Q: The target is a GYD family protein from Cupriavidus sp. USMAHM13, or possibly one domain of it: MPTFIMLTRLNPDAVRSPSGLEQLEREAMKRVRQECPDVKWLNSYAVLGPCDYLDVFTASDIETAARVSTLIRTFGHAQTEIWTATEWDRFKEIVRTLPGPG

The starting antibody Fv, numbered sequentially along each chain, is: VH: EVQLVESGPALVKPTQTLTLTCSFSGFSLSDSSVEVSWIRQPPGKALEWLALIDVSESSNYITYSSSLKTRLTISKDTSKSQVVLTMTNMDPVDTATYYCARDKLHYTIKVVTIDLWGRGTLVTVSS VL: QPVLTQPPSASGTPGQRVTISCSGSSSNDLNPYASWYQQVPGTAPKLLIYGDDKRPSGVPDRFSGSKSATSASLAISGLQSEDEADYYCAAQPSSSGDITVFGGGTKLTVL

Computed backbone of the complex, before any changes:
Amino acid sequence: MPTFIMLTRLNPDAVRSPSGLEQLEREAMKRVRQECPDVKWLNSYAVLGPCDYLDVFTASDIETAARVSTLIRTFGHAQTEIWTATEWDRFKEIVRTLPGPG
Amino acid sequence: EVQLVESGPALVKPTQTLTLTCSFSGFSLSDSSVEVSWIRQPPGKALEWLALIDVSESSNYITYSSSLKTRLTISKDTSKSQVVLTMTNMDPVDTATYYCARDKLHYTIKVVTIDLWGRGTLVTVSS
Amino acid sequence: QPVLTQPPSASGTPGQRVTISCSGSSSNDLNPYASWYQQVPGTAPKLLIYGDDKRPSGVPDRFSGSKSATSASLAISGLQSEDEADYYCAAQPSSSGDITVFGGGTKLTVL
């Protein structure tokens, strides 16, 4: 199954109390579980950068990843960016099939 | 100290409706990290998950076992720190120990498990 | 509804390693992750393993989990008499809305 990286930036109106961040994530995740049950979350991070969260997940196709992104944007009070990703071991296999210069 | 205590009838007649109450102590229903499940275990048999409810004030998230959903209703009363399970049309095969339990969301992989169980209450269904 | 199949019993002597298996009828029955619960007779169950191979705080490292496409496995190394219990695998199968589906359970006897 393809791997996706989702970067999430909370809307300004979503920031309130520290306990509210946990509640917001849990509610968004419940909606994703209900609407996108085949998503498998591999890793999740709170980040100190140009976004607030980085999540790694697998899903059956890009349409499913789009559903996840849309749910987070509408119910999670956030903006999202989705990257397609290939795990390093799989990427090494791809490289090994490429023709070498000699 | 976090605790969950089940209460309800020890004996129910066939066709009657079972009502079970789960009472919490040591945590707040306004805490958005708390979800409660009901699970049952017939004597000498395997565990069977029944239903889950988010007990926070701001959520109405509920889910039921697909095989039993037509017989189950779960609700909460946040002022009393309680969750209530109702199961209709009881039958002798529904004789079991009924547990309420706290679910935990493991945020790194976003999976739900059951991390704290009540002691259970035995419900016998017979004439 | 998915069925998770476990052997009904297992046994070992103190100090040995015992493995308990859990099989789904299809690869989707153990997705996305498997978990394991221990139930000492007369008590409520306790979580041992989540996310296929992760231990909650307070669970000894002699308990370990693994999963392949259709099978999950619980291993108990350095078997102790207090490990005598029933063990249940569980999953959240993507083919249903159920939060948890449990296996039939394995009674572990410590000889």

A: All structures and binding changes here are computed predictions, not measurements.

Q: What does heavy T108S with light P32N do?

A: The pair is computed to be favorable and becomes the parent. In CDR-H3, heavy Ser108 keeps the backbone-to-backbone hydrogen bond with the target's strand residue Ser44, though another bond to it goes. In CDR-L1, light Asn32 only grazes target Lys40, where proline packed. Light Gln92 and Ile99 now pack on target Arg33, which may help, but neither mutation can be credited alone.

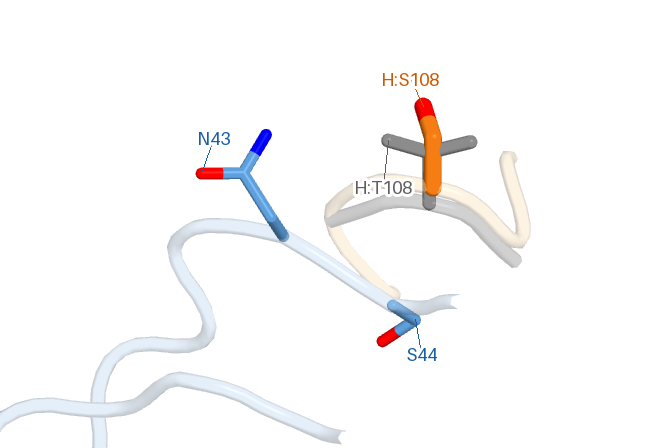
Heavy T108S beside target Asn43 and Ser44, with the old side chain gray, the new one orange and target residues blue. Here and below, any dashes link polar atoms that lie close in one sampled model; the discussion ignores those that don't recur across predictions.

Q: And light S96D/G97L, in CDR-L3?

A: This design is a much poorer predicted binder. Both positions brushed target Arg33 and Pro37. Leu97 now packs on those and Gln34, but Asp96 finds no lasting partner, and light Gln92 and Ser94 lose their packing. The loop may need glycine's flexibility more than added bulk.

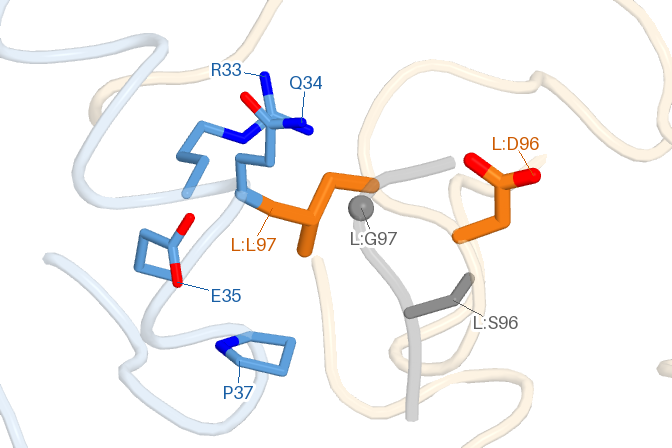
Light S96D/G97L near target Arg33, Gln34 and Pro37.

Q: What if heavy Y61F removes a hydroxyl from CDR-H2?

A: Predicted binding is about the same, and the parent stays. Phenylalanine packs on target Lys30 as tyrosine does, suggesting that the ring is sufficient in this parent.

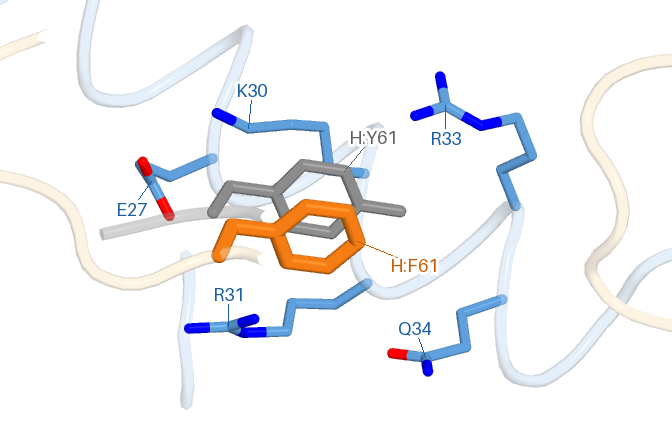
Heavy Y61F near target Lys30, Arg33 and Gln34.

Q: How does heavy V112L with light Q92R fare?

A: It is predicted to destabilize the complex. Heavy Leu112, in CDR-H3, packs on target Arg33, which valine only skimmed. Light Arg92, in CDR-L3, keeps glutamine's packing there and bonds to the backbone, but brings like charges together. Heavy Glu35 also trades its salt bridge with target Arg26 for one with Arg33. Repulsion or crowding could be responsible.

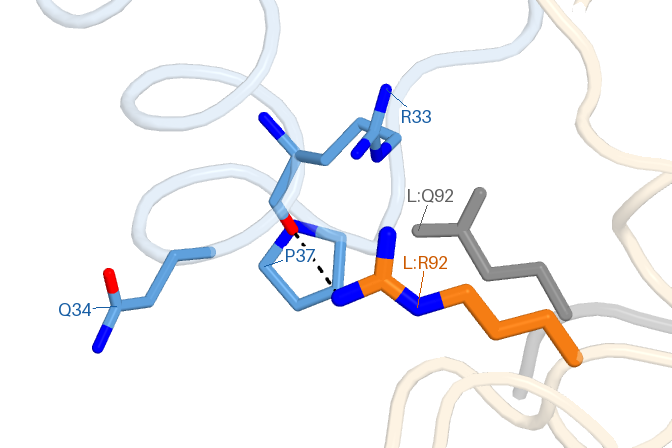
Light Q92R beside target Arg33, Gln34 and Pro37.

Q: What about heavy L105Y, in CDR-H3?

A: It is a better predicted binder and is carried forward. Leucine made only glancing contact with target Arg26 and Arg33. Tyrosine lies against Glu25, Arg26 and Met29 on the target's helix and hydrogen-bonds to Glu25. A broad ring with a polar tip seems to suit this mix of greasy and charged surface, even though heavy Asp54 loses its salt bridge to Arg26.

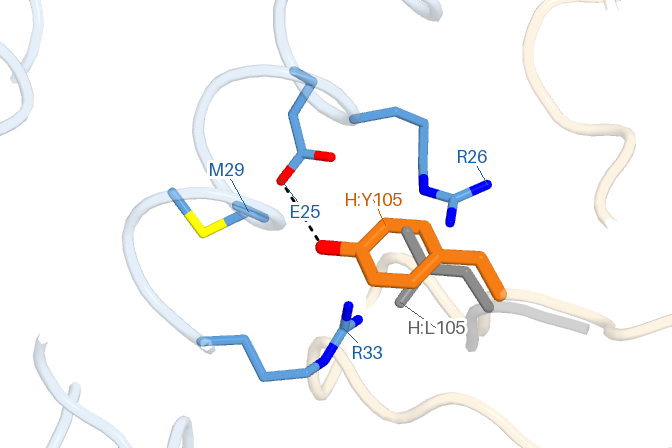
Heavy L105Y among target Glu25, Arg26, Met29 and Arg33.

Q: What happens with heavy D31N/E35R and light Y33H?

A: The combination is computed to be strongly unfavorable. In CDR-H1, heavy Glu35 formed salt bridges with target Arg26 and Lys30. Arginine loses them and puts positive charge beside Arg26, the likeliest cause. Heavy Asn31 removes a like-charge clash with target Glu22 and packs on Pro18. Light His33, in CDR-L1, preserves tyrosine's packing on target Lys40 and its bond to the Trp41 backbone.

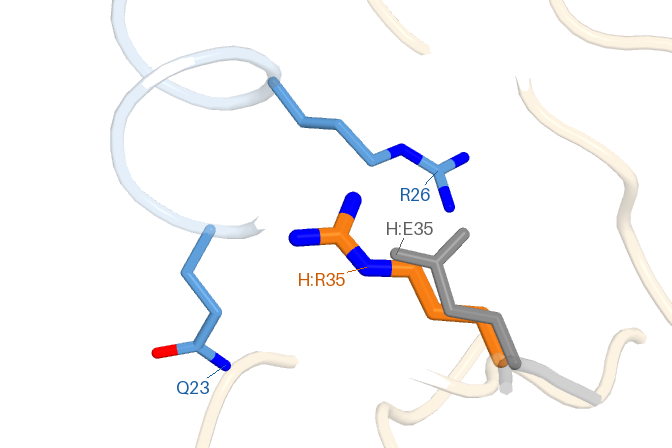
Heavy E35R near target Gln23 and Arg26, with the old binder laid onto the new pose.

Q: And heavy D54W/Y105N with light Y33Q?

A: This is a far poorer predicted binder, and the model cannot place it reliably, so its contacts are unknown. The mutations remove the CDR-H2 aspartate that pairs with target Lys30, along with the rings resting on the target's helix and on Lys40. Any of these losses could matter.

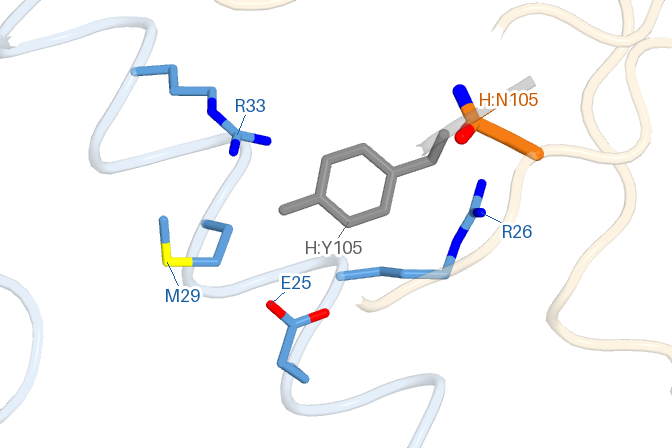
Heavy Y105N with target Glu25, Arg26, Met29 and Arg33.

Q: What comes of shrinking CDR-H3 side chains with heavy Y107S/I109V?

A: The change is computed to be unfavorable. Tyr107 packed on target Glu22, Glu25 and Arg26, whereas serine hardly reaches the target. Val109, like isoleucine, only grazes target Trp41. Heavy Ser108 loses its backbone bond to target Ser44, so the loop may sit less well against the strand.

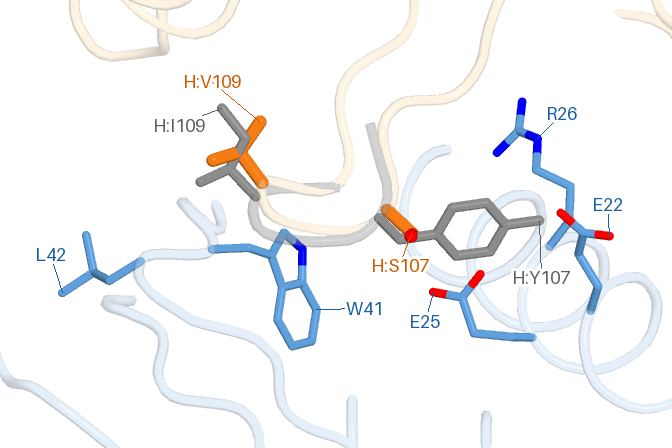
Heavy Y107S/I109V near target Glu22, Glu25, Arg26 and Trp41.

Q: How about heavy I109L/K110F, in the same loop?

A: It is predicted to destabilize the complex severely. Lys110 lays its hydrocarbon stem on target Met29 and Trp41 and forms salt bridges with Glu25 and Asp55. Phenylalanine keeps that hydrophobic packing but leaves the acids without their partner, probably at great cost. Leu109 remains peripheral, and the backbone bond to target Ser44 disappears again.

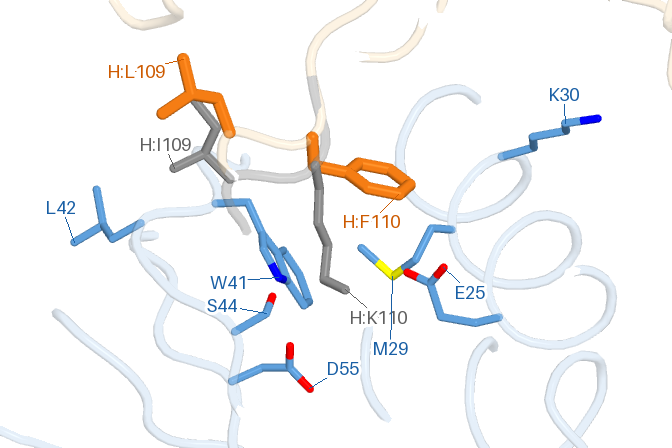
Heavy I109L/K110F near target Glu25, Met29, Trp41 and Asp55.

Q: What does heavy I109G with light Y33A give?

A: It gives a much poorer predicted binder. Light Ala33 is too short to keep tyrosine's hold on target Lys40 and Trp41. Heavy Gly109 makes little contact, much like isoleucine, but may loosen CDR-H3, since heavy Ser108 again lets go of target Ser44.

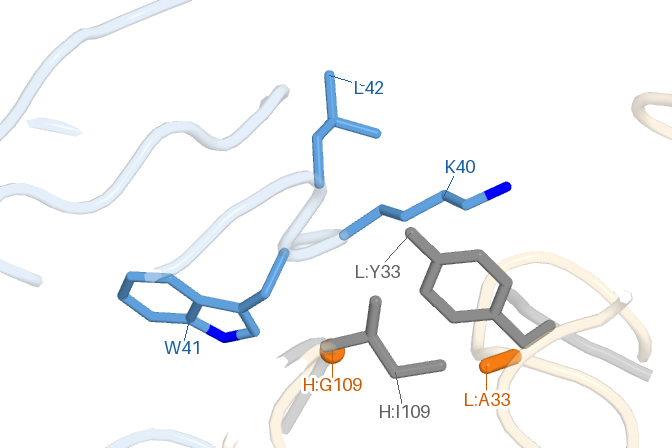
Light Y33A and heavy I109G near target Lys40, Trp41 and Leu42.

Q: And heavy Y107F/K110R with light Y33F?

A: These conservative mutations are computed to be highly unfavorable together. Heavy Phe107 packs as tyrosine did, and Arg110 retains the salt bridges to target Glu25 and Asp55, though it stops packing on Asp55. Light Phe33 still packs but cannot bond to the target's Trp41 backbone, and heavy Tyr105 slips off target Met29. These modest shifts do not fully explain so large a drop.

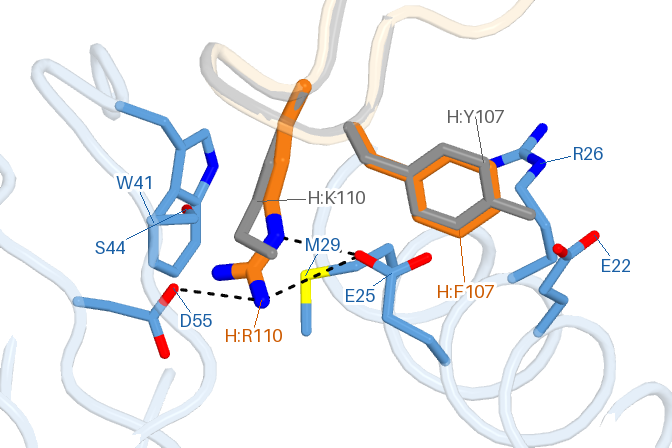
Heavy Y107F/K110R near target Glu22, Glu25, Trp41 and Asp55.

Q: What about heavy Y61F/K110G with light P93E?

A: Predicted binding is far poorer, with no trustworthy placement on the target. Heavy Gly110 gives up lysine's charge and packing, making it the main suspect. However, heavy Phe61 also lacks the hydroxyl that in this parent bonds to target Gln34, and light Glu93 replaces a CDR-L3 proline lying near target Pro37.

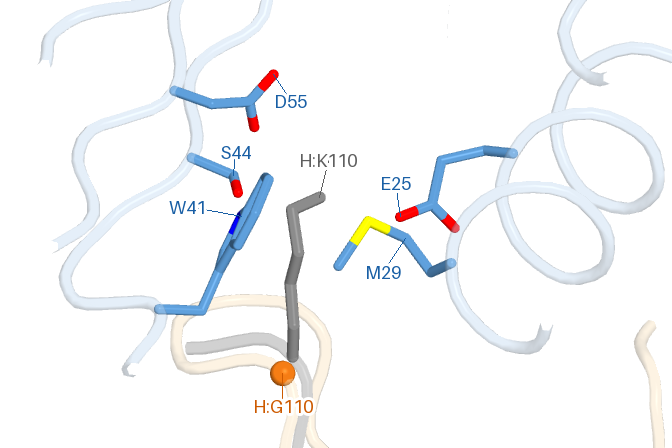
Heavy K110G with target Glu25, Met29, Trp41 and Asp55.

Q: How does heavy Y61V/K110Q with light S94A compare?

A: It is predicted to destabilize the complex greatly. Heavy Gln110 packs on target Met29 and Trp41 and hydrogen-bonds to Glu25 and Ser44, but a neutral amide forms no salt bridges. Heavy Tyr105 also loses its grip on Glu25 and Met29. Heavy Val61 still packs on target Lys30 without bonding to Gln34, while light Ala94, in CDR-L3, rests on target Asp38 as serine did.

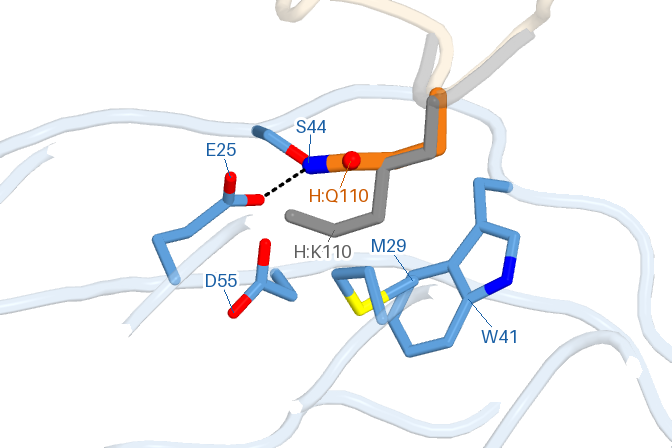
Heavy K110Q among target Glu25, Met29, Trp41, Ser44 and Asp55.

Q: What happens with heavy Y107S and light Y33H/Q92P?

A: The design is computed to be favorable and becomes the parent. Light His33 maintains the contacts with target Lys40 and Trp41. Heavy Ser107 gives up its helix packing, and light Pro92 only brushes target Arg33, where glutamine packed, so contacts do not explain the gain. Proline may shape CDR-L3 helpfully. Y107S and Y33H each appeared in poorer designs, so their effects may depend on the accompanying mutations.

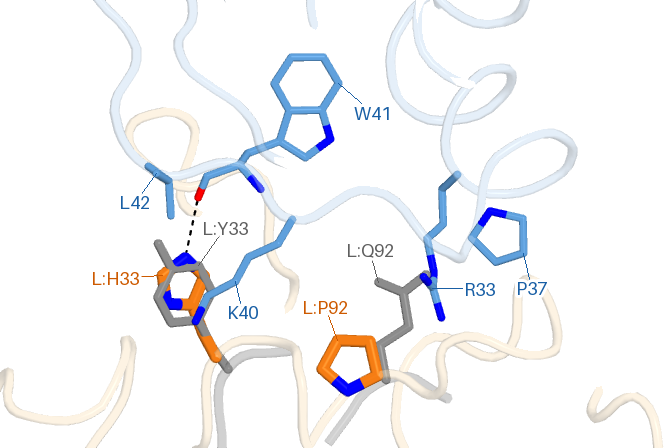
Light Y33H/Q92P near target Arg33, Pro37, Lys40 and Trp41.

Q: And heavy S58N/V112E with light P93E?

A: This is a much poorer predicted binder. Heavy Glu112 gains salt bridges with target Arg26 and Arg33, where valine made little contact. But heavy Asn58, in CDR-H2, loses serine's hydrogen bonds to target Gln23, and light Glu93 loses proline's backbone bond to Arg33. Heavy Ser59 and Thr63 also release target Glu27 and Gln34. The new charge pairs apparently cannot make up for this.

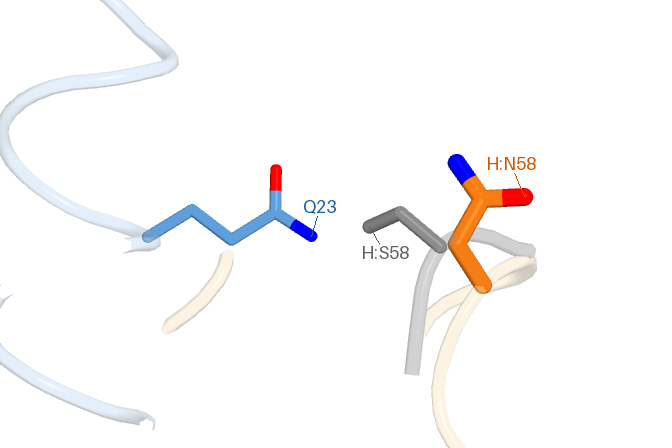
Heavy S58N beside target Gln23.

Q: What does light P92F do?

A: It is predicted to destabilize the complex. Phenylalanine packs on target Arg33 more than proline does, yet heavy Tyr61 and Thr63 lose their bonds to target Gln34, and light Asn31 its bond to Lys40. The bulky ring may displace its neighbors, or the loop may miss proline's rigidity.

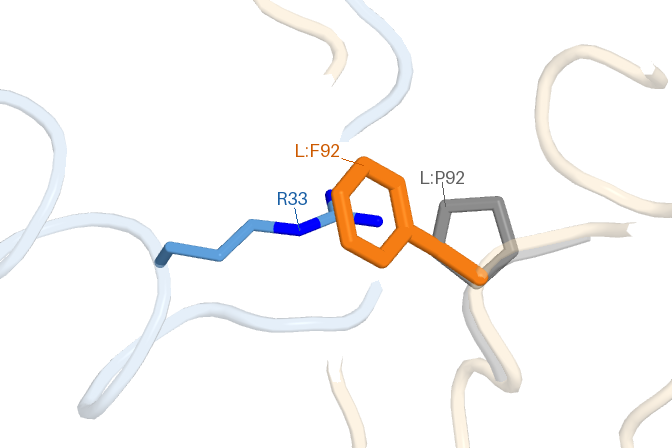
Light P92F beside target Arg33.

Q: Which design is best overall?

A: The one carrying heavy L105Y/Y107S/T108S and light P32N/Y33H/Q92P is a far better predicted binder than the start, with a confidently modelled interface: VH: EVQLVESGPALVKPTQTLTLTCSFSGFSLSDSSVEVSWIRQPPGKALEWLALIDVSESSNYITYSSSLKTRLTISKDTSKSQVVLTMTNMDPVDTATYYCARDKYHSSIKVVTIDLWGRGTLVTVSS VL: QPVLTQPPSASGTPGQRVTISCSGSSSNDLNNHASWYQQVPGTAPKLLIYGDDKRPSGVPDRFSGSKSATSASLAISGLQSEDEADYYCAAPPSSSGDITVFGGGTKLTVL

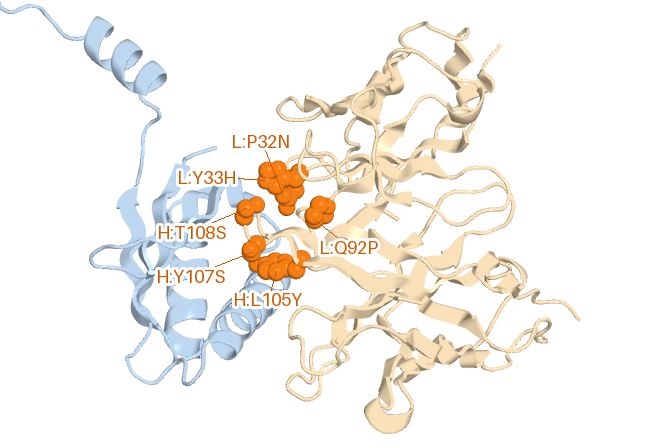
The whole final complex, with the target pale blue, the binder pale orange and side chains that differ from the start as orange spheres.

Q: What does this target want from a binder?

A: In CDR-H3, the predictions favor lysine at heavy 110, reaching over target Met29 and Trp41 to Glu25 and Asp55. Every replacement fares much worse, even arginine, though always alongside other mutations. The clearest single gain is tyrosine at heavy 105, against the helix. The better designs also keep heavy 108 paired by its backbone with target Ser44.

Elsewhere, they favor acids at heavy 35 and 54 facing the basic patch of target Arg26 and Lys30, serine at heavy 58 for Gln23, and a ring at heavy 61 on Lys30. Light 33 appears to need a hydrogen-bonding ring, tyrosine or histidine, for target Lys40 and the Trp41 backbone.

They weigh against positive charge facing target Arg26 or Arg33, bulky additions to CDR-L3, and new contacts that come at the expense of existing hydrogen bonds.